# Designing a minibinder for a bacterial nuclease-like domain

The target is the Phage-Barnase-EndoU-ColicinE5/D-RelE like nuclease 3 domain-containing protein.

Target sequence: MKNKVAVKMYEKYIKGTVEKEVVVDKLYLVTILTKAVIKGLNLSEDKVYLNTRVLKHLYDRKPAEEFECIICNLHKIVHYPDFVYKNKSPKRGDFCFTKKIKDTNYFCSIERGEDRMFIVTVFRIRKGKEGYIKNYELLWSWEDDVPPS

Starting binder sequence: MLKGMSKKEKIKYLKKELRYLKRLYRRIKRKYDKAYDKHFDSGKGKDYPPEVERLYEKLMTVLDKMADVFDELEDVTGEDDDDYEKFMLDDN

Folding the sequences together gives this model.
Amino acid sequence: MKNKVAVKMYEKYIKGTVEKEVVVDKLYLVTILTKAVIKGLNLSEDKVYLNTRVLKHLYDRKPAEEFECIICNLHKIVHYPDFVYKNKSPKRGDFCFTKKIKDTNYFCSIERGEDRMFIVTVFRIRKGKEGYIKNYELLWSWEDDVPPS
Amino acid sequence: MLKGMSKKEKIKYLKKELRYLKRLYRRIKRKYDKAYDKHFDSGKGKDYPPEVERLYEKLMTVLDKMADVFDELEDVTGEDDDDYEKFMLDDN
């Protein structure tokens, strides 16, 4: 669990930086999509990338425990999601991948490129704000799952 | 480490390491795909099968090692080396 690329990116480029400090611009392959998700989203490639600027933004904006949970689980949120929705705002990416981790829903926005995907942002949704995703178009779920309403 | 090597020797060694790790990634990916097809083609259950999870974690470990080697290569050559992104996409 400690050899994840996102954690290494944090340790090398982000940890200890001050708020809004400009960090080295690096892009790494951090996970892959499953065949089920690729098929459900009608995609042609499975590779998902994270850049240091996105990671820096998360580091600056999120409470420490949320950030730690994000970087430790980011690869699984994207690789093994509970649900995938179409994002309403194209500026926020094409897809919203969701996964419940210890009673908290995490949302990862992903932008579709020509031959790869890019993580745009990650955040948790607190109880009482589940309606955030209520009107989004569901694109993928496990066969037996009923998405929250 | 690369102690005692010239800059040119370090680059050659690190590029050889990246090619090895890329081959290892592809080999494990084939095993992962096979295990995935065995367990997930049924279309049932949300539990991530341990065999598939183990192979996925091995893939993530190889990616971690590739990132480390690529970073070291960039440190030796400066900022003008090949983009990590392009290296990962090149299947040749």

All structures here are computed, and every effect on binding is a prediction that no experiment has tested.

## The helices near target Ile32 and Arg116

Are the binder mutations Leu59Glu and Glu85Gln harmful or helpful to the complex? They are predicted to be very harmful. Leu59, on helix 2, only grazes target Ile32, while Glu85, on helix 3, rests against target Leu27 and forms a salt bridge with target Arg116. Glutamine lacks the charge for that bridge, and a charge at 59 may disturb the binder's own packing. The design cannot be placed reliably on the target, so both explanations are inferences. The starting binder remains the running best.

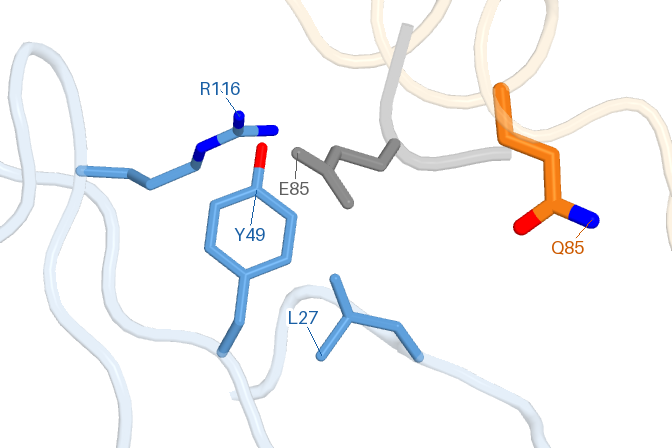
Glu85Gln is laid onto the earlier pose, with the old side chain gray, the new one orange, and target Leu27, Tyr49 and Arg116 blue. The close-ups each come from a single predicted structure, whose polar contacts are dashed; a bond that most other predictions lack is treated as absent in the text.

After Lys29Ser, Asp33Trp and Glu85Thr, does the binder attach better than before? No, it is predicted to attach far less well, and the mutations are dropped. In the running best, Lys29 touches target Ile32 and pairs with target Asp46, and Asp33 lies against target Lys35. No dependable bound structure emerges for the new design. Losing the charges at 29 and 85 could be responsible, as could crowding by tryptophan.

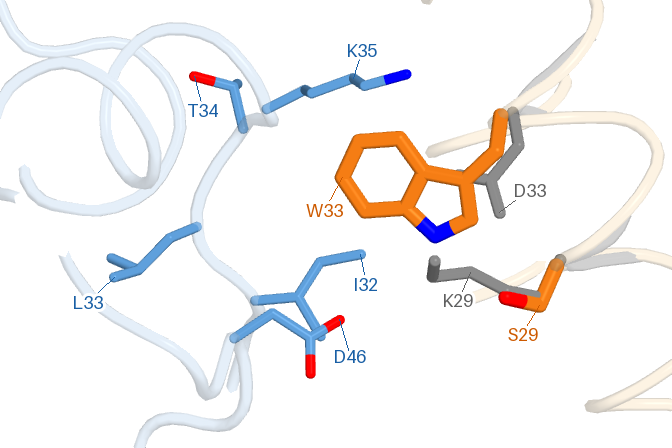
Asp33Trp and Lys29Ser are shown with target Ile32, Lys35 and Asp46.

## Helix 2 and the target's N-terminal lysines

What is the net effect on binding when the running best takes Asp64Glu? The prediction is a net gain. Asp64 contacts target Asn3 and bridges to target Lys8, whereas Glu64 lies against target Lys4. Elsewhere, binder Ala67 and Asp71 pick up contacts with target Lys8, and binder Tyr84 hydrogen-bonds to the backbone of target Leu29. The charge is unchanged, so the extra length may let its neighbors settle more favorably. This design becomes the running best.

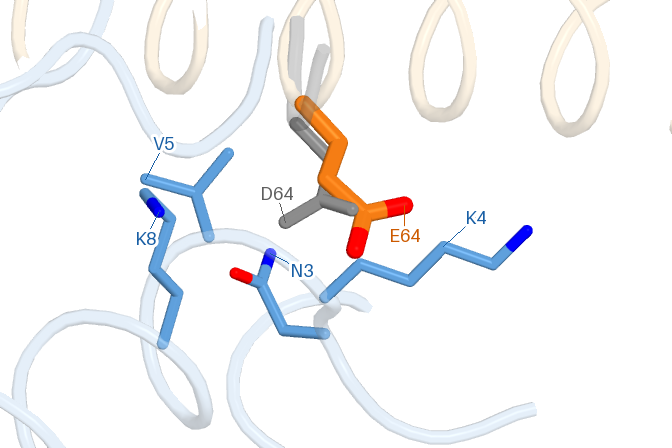
Asp64Glu is shown with target Asn3, Lys4, Val5 and Lys8.

What do Met60Gln and Asp71Ile mean for target engagement? Stronger engagement is expected, and both are carried forward. Met60 simply rests on target Thr31, but Gln60 hydrogen-bonds to it and to the backbone of target Val30, and touches target His75. Ile71 gives up aspartate's salt bridges to target Lys8 and Lys12 and its hydrogen bond to target Tyr28, and instead lies against those lysines. An amide plausibly suits the polar groups near 60, while isoleucine may suit the lysines' hydrocarbon stems. The binder also shifts, and neither mutation can be credited alone.

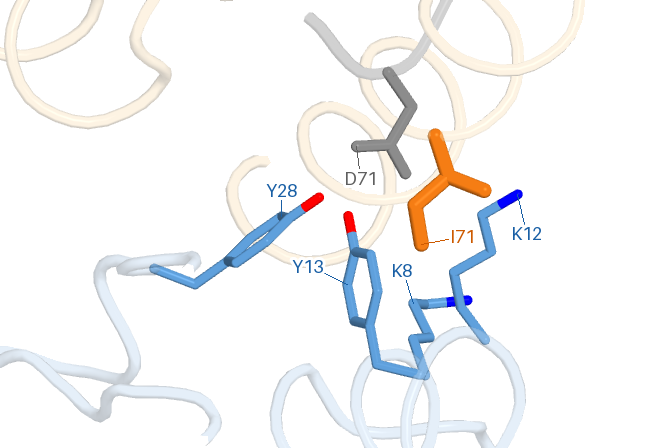
Asp71Ile is shown with target Lys8, Lys12, Tyr13 and Tyr28.

## The binder loop and its flanking helices

Does Asp47Pro reduce the binder's affinity? No, predicted affinity seems steady. Neither residue keeps a consistent contact with the target, and the loop apparently tolerates proline's restricted backbone. The running best is unchanged.

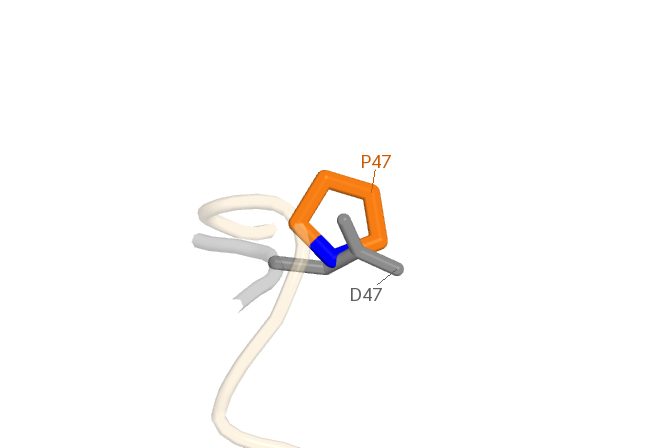
Asp47Pro is shown with no target residue close enough to draw.

Would Lys29Tyr and Asp68Glu hurt how this binder sticks? No, they are predicted to have no real effect, and neither is kept. Tyr29 still touches target Ile32 and replaces the salt bridge to target Asp46 with a hydrogen bond. Glu68 stays against target Lys8 but loses aspartate's salt bridge. New contacts, including a hydrogen bond from binder Glu57 to target Tyr80, may offset the lost charge pairs.

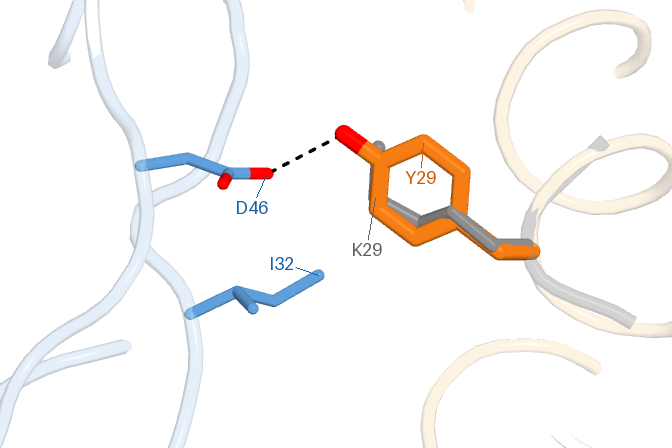
Lys29Tyr is shown with target Ile32 and Asp46.

Are Gly45Pro, Ile71Asp and Glu74Asp harmful or helpful together? They are computed to be very harmful, so the running best stands. Pro45 loses glycine's faint contact with target Trp142. Asp71 regains salt bridges to target Lys8 and Lys12 and hydrogen-bonds to target Tyr13 and Tyr28. The shorter Asp74 keeps the bridge to target Lys26 but lets go of Tyr13.

The binder shifts, separating its Gln60 from target His75 and breaking the bridge between its Glu64 and target Lys4. The cause cannot be assigned to one mutation, but added polar contacts evidently do not guarantee a better prediction.

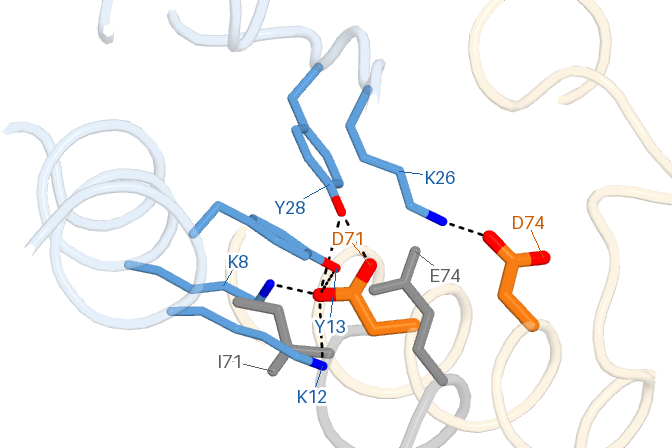
Ile71Asp and Glu74Asp are shown with target Lys8, Lys12, Tyr13, Lys26 and Tyr28.

Does the binder attach better after Lys44Phe? No, it is predicted to attach about as before. Lys44 lies against target Val146, while Phe44 only brushes target Tyr80 and Asp145. The backbone of binder Gly45 gains a hydrogen bond to target Tyr80, but binder Tyr56 loses contact with that residue. These changes may cancel, and the mutation is not kept.

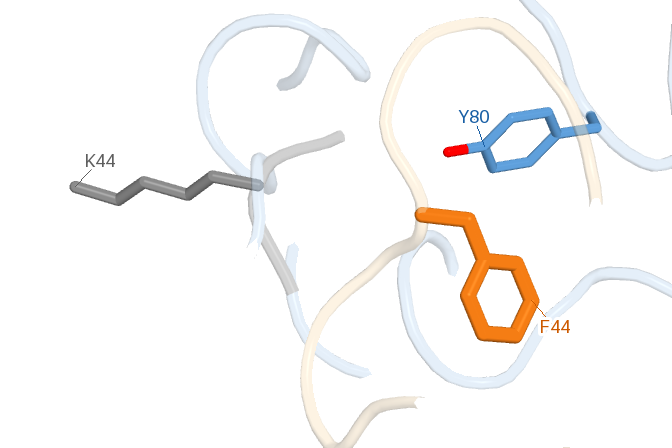
Lys44Phe is shown near target Tyr80, with the old binder laid onto the new pose.

## The middle of helix 2

What is the net effect of Ala67Val on binding? No net effect is predicted, and alanine stays. Valine keeps the contacts with target Val5 and Tyr28 and adds target Lys8, but binder Ile71 loses its own contact with that lysine. The larger side chain seems merely to redistribute the packing.

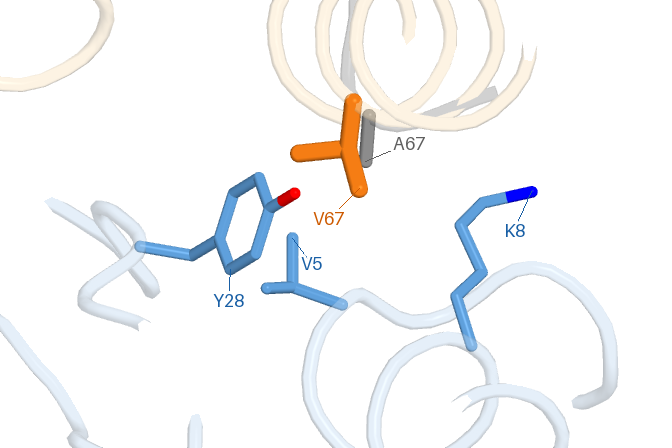
Ala67Val is shown with target Val5, Lys8 and Tyr28.

What is the consequence of Glu64Met for target engagement? Probably none, according to the prediction. Methionine lies against target Asn3, Lys4 and Lys8 as glutamate does, without the salt bridge to Lys4. Side-chain reach may matter more than charge here, although new contacts between binder Tyr56 and target His75 could also compensate. The running best retains Glu64.

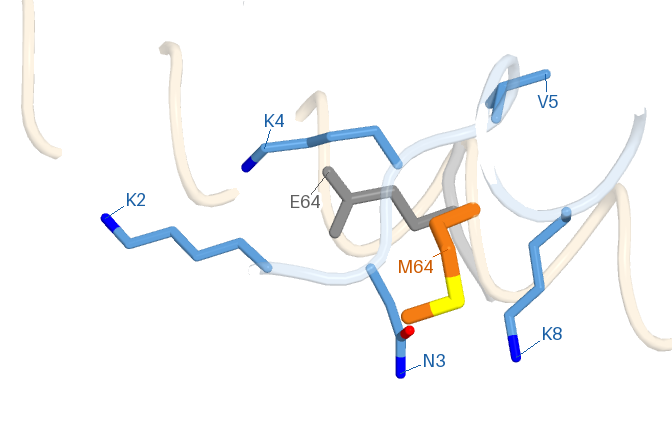
Glu64Met is shown with target Asn3, Lys4 and Lys8.

## Helix 1, the loop and the surrounding charge pairs

Do Tyr36Asp, Lys44Tyr and Asp83Phe reduce affinity? No, predicted affinity increases, and this design becomes the running best. Asp36 keeps tyrosine's contacts with target Thr34 and Lys35, while its hydrogen bond moves from the target backbone at Ala36 to that at Lys35. Tyr44 leaves target Val146 to nestle against target Ala36, Tyr80 and Trp142. Position 83 has no lasting target contact before or after.

Binder Phe40 also gains contact with target Lys35 and Ala36. Better aromatic packing may outweigh the apparent costs: binder Asp33 now sits near the like charge of target Asp46, and binder Gln60 loses its bond to target Thr31. Each mutation's share is unknown.

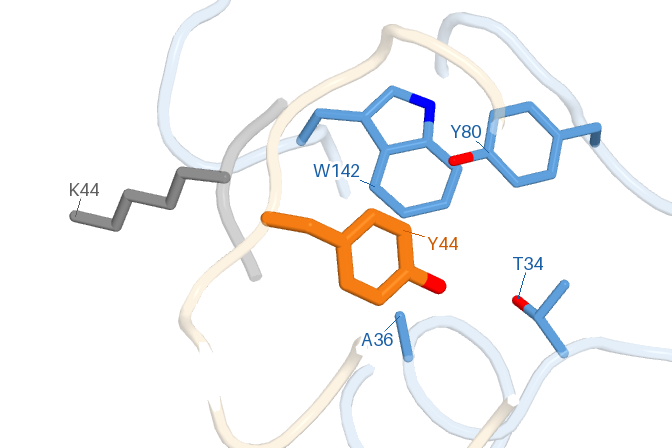
Lys44Tyr is shown with target Thr34, Ala36, Tyr80 and Trp142, with the old binder laid onto the new pose.

Would Asp68Glu on its own hurt how the binder sticks? No, little effect is expected. Asp68 forms a salt bridge with target Lys8, which Glu68 scarcely touches. Binder Glu64 switches its bridge from target Lys4 to Lys8, suggesting that neighboring acids can cover for one another. Asp68 stays.

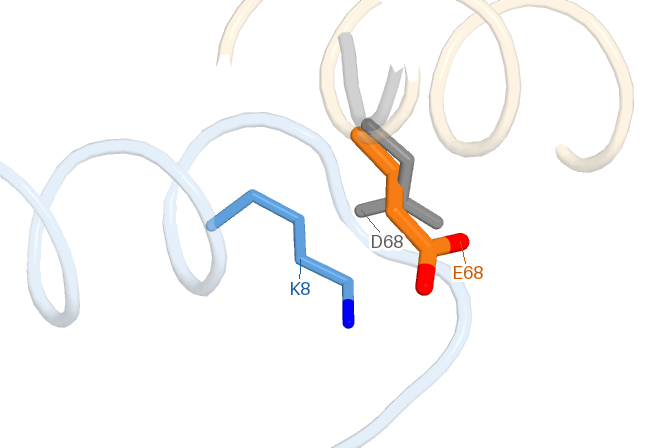
Asp68Glu is shown with target Lys8.

Is Phe40Leu harmful or helpful to the complex? Neither; it is modelled as roughly neutral and is not kept. Leucine holds on to target Lys35 and Ala36 but loses phenylalanine's contact with target Lys39. A smaller hydrophobic side chain therefore seems sufficient here.

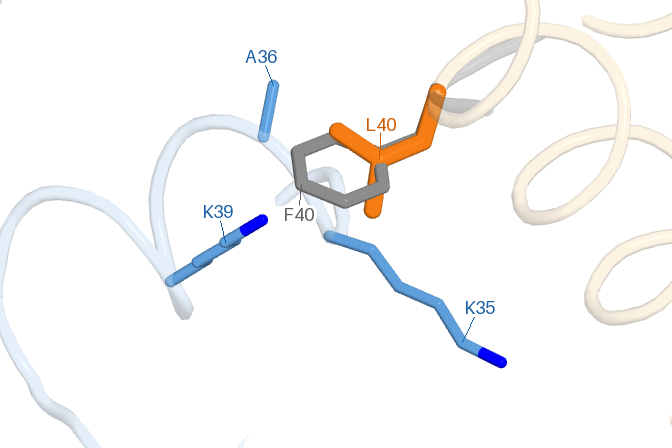
Phe40Leu is shown with target Lys35, Ala36 and Lys39.

After Lys29Tyr, Asp33Ser and Leu89Gln, does the binder attach better? No, predicted attachment is about as before, and the running best stands. Tyr29 again touches target Ile32 and trades the salt bridge with target Asp46 for a hydrogen bond. Ser33 removes the like charge near Asp46 but makes no stable contact, and Gln89 rests on target Arg116 as leucine does. Any relief from repulsion appears small, or is offset by the other changes.

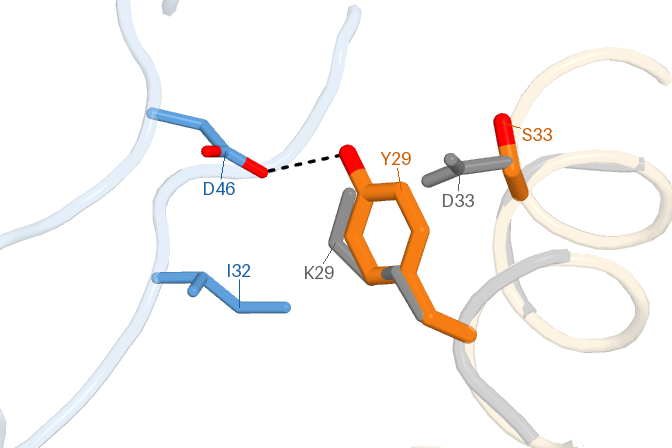
Lys29Tyr and Asp33Ser are shown with target Ile32 and Asp46.

What is the net effect when the running best takes Gly45Pro alone? No net effect on binding is predicted, so glycine stays. Both residues hydrogen-bond to target Tyr80 through their backbone. This tolerance hints that the earlier large loss involving Gly45Pro comes from positions 71 or 74, though the loop now has a different sequence.

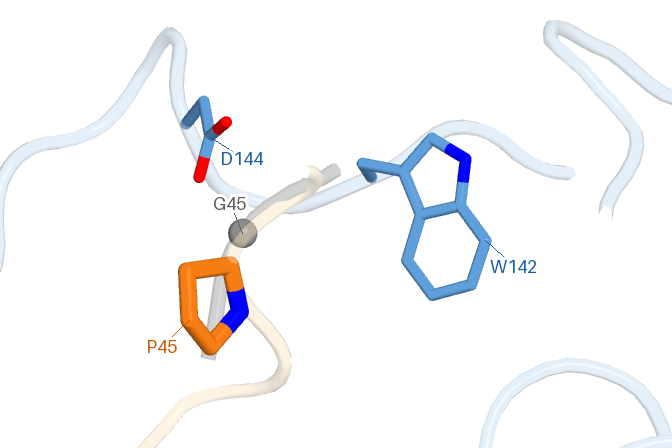
Gly45Pro is shown with target Trp142 and Asp144.

## The whole interface

The best design overall carries Tyr36Asp, Lys44Tyr, Met60Gln, Asp64Glu, Asp71Ile and Asp83Phe. It is predicted to bind far better than the starting binder, with a confidently modelled interface.

Final binder sequence: MLKGMSKKEKIKYLKKELRYLKRLYRRIKRKYDKADDKHFDSGYGKDYPPEVERLYEKLQTVLEKMADVFIELEDVTGEDDDFYEKFMLDDN

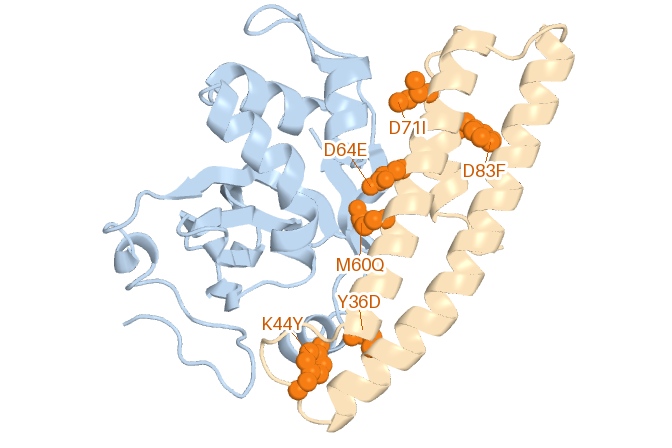
The final complex shows the target in pale blue and the binder in pale orange, with side chains that differ from the start as orange spheres.

Along binder helix 2, the predictions favor a mix of acids and nonpolar packing against the target's lysines. Position 64 suits a long side chain, glutamate or methionine, while 67 accepts alanine or valine and 68 either acid. Hydrogen-bonding Gln60 and hydrophobic Ile71 are favored as a pair, with Glu74 reaching target Tyr13 and Lys26.

In helix 1 and the loop, the predictions favor Tyr44 against target Tyr80 and Trp142, in combination with Asp36 and the noncontacting Phe83 of helix 3. Position 40 accepts phenylalanine or leucine, and 29 suits a long side chain with a polar tip for target Asp46. Binder Tyr32, Tyr48 and Tyr56 surround target His79, though no design varies them.

The changes to avoid are known only in combination: removing the charge of Glu85 opposite target Arg116 while adding an acid at 59, or while placing serine at 29 and tryptophan at 33, and putting short acids at both 71 and 74 alongside Pro45. Each brings a large predicted loss in binding.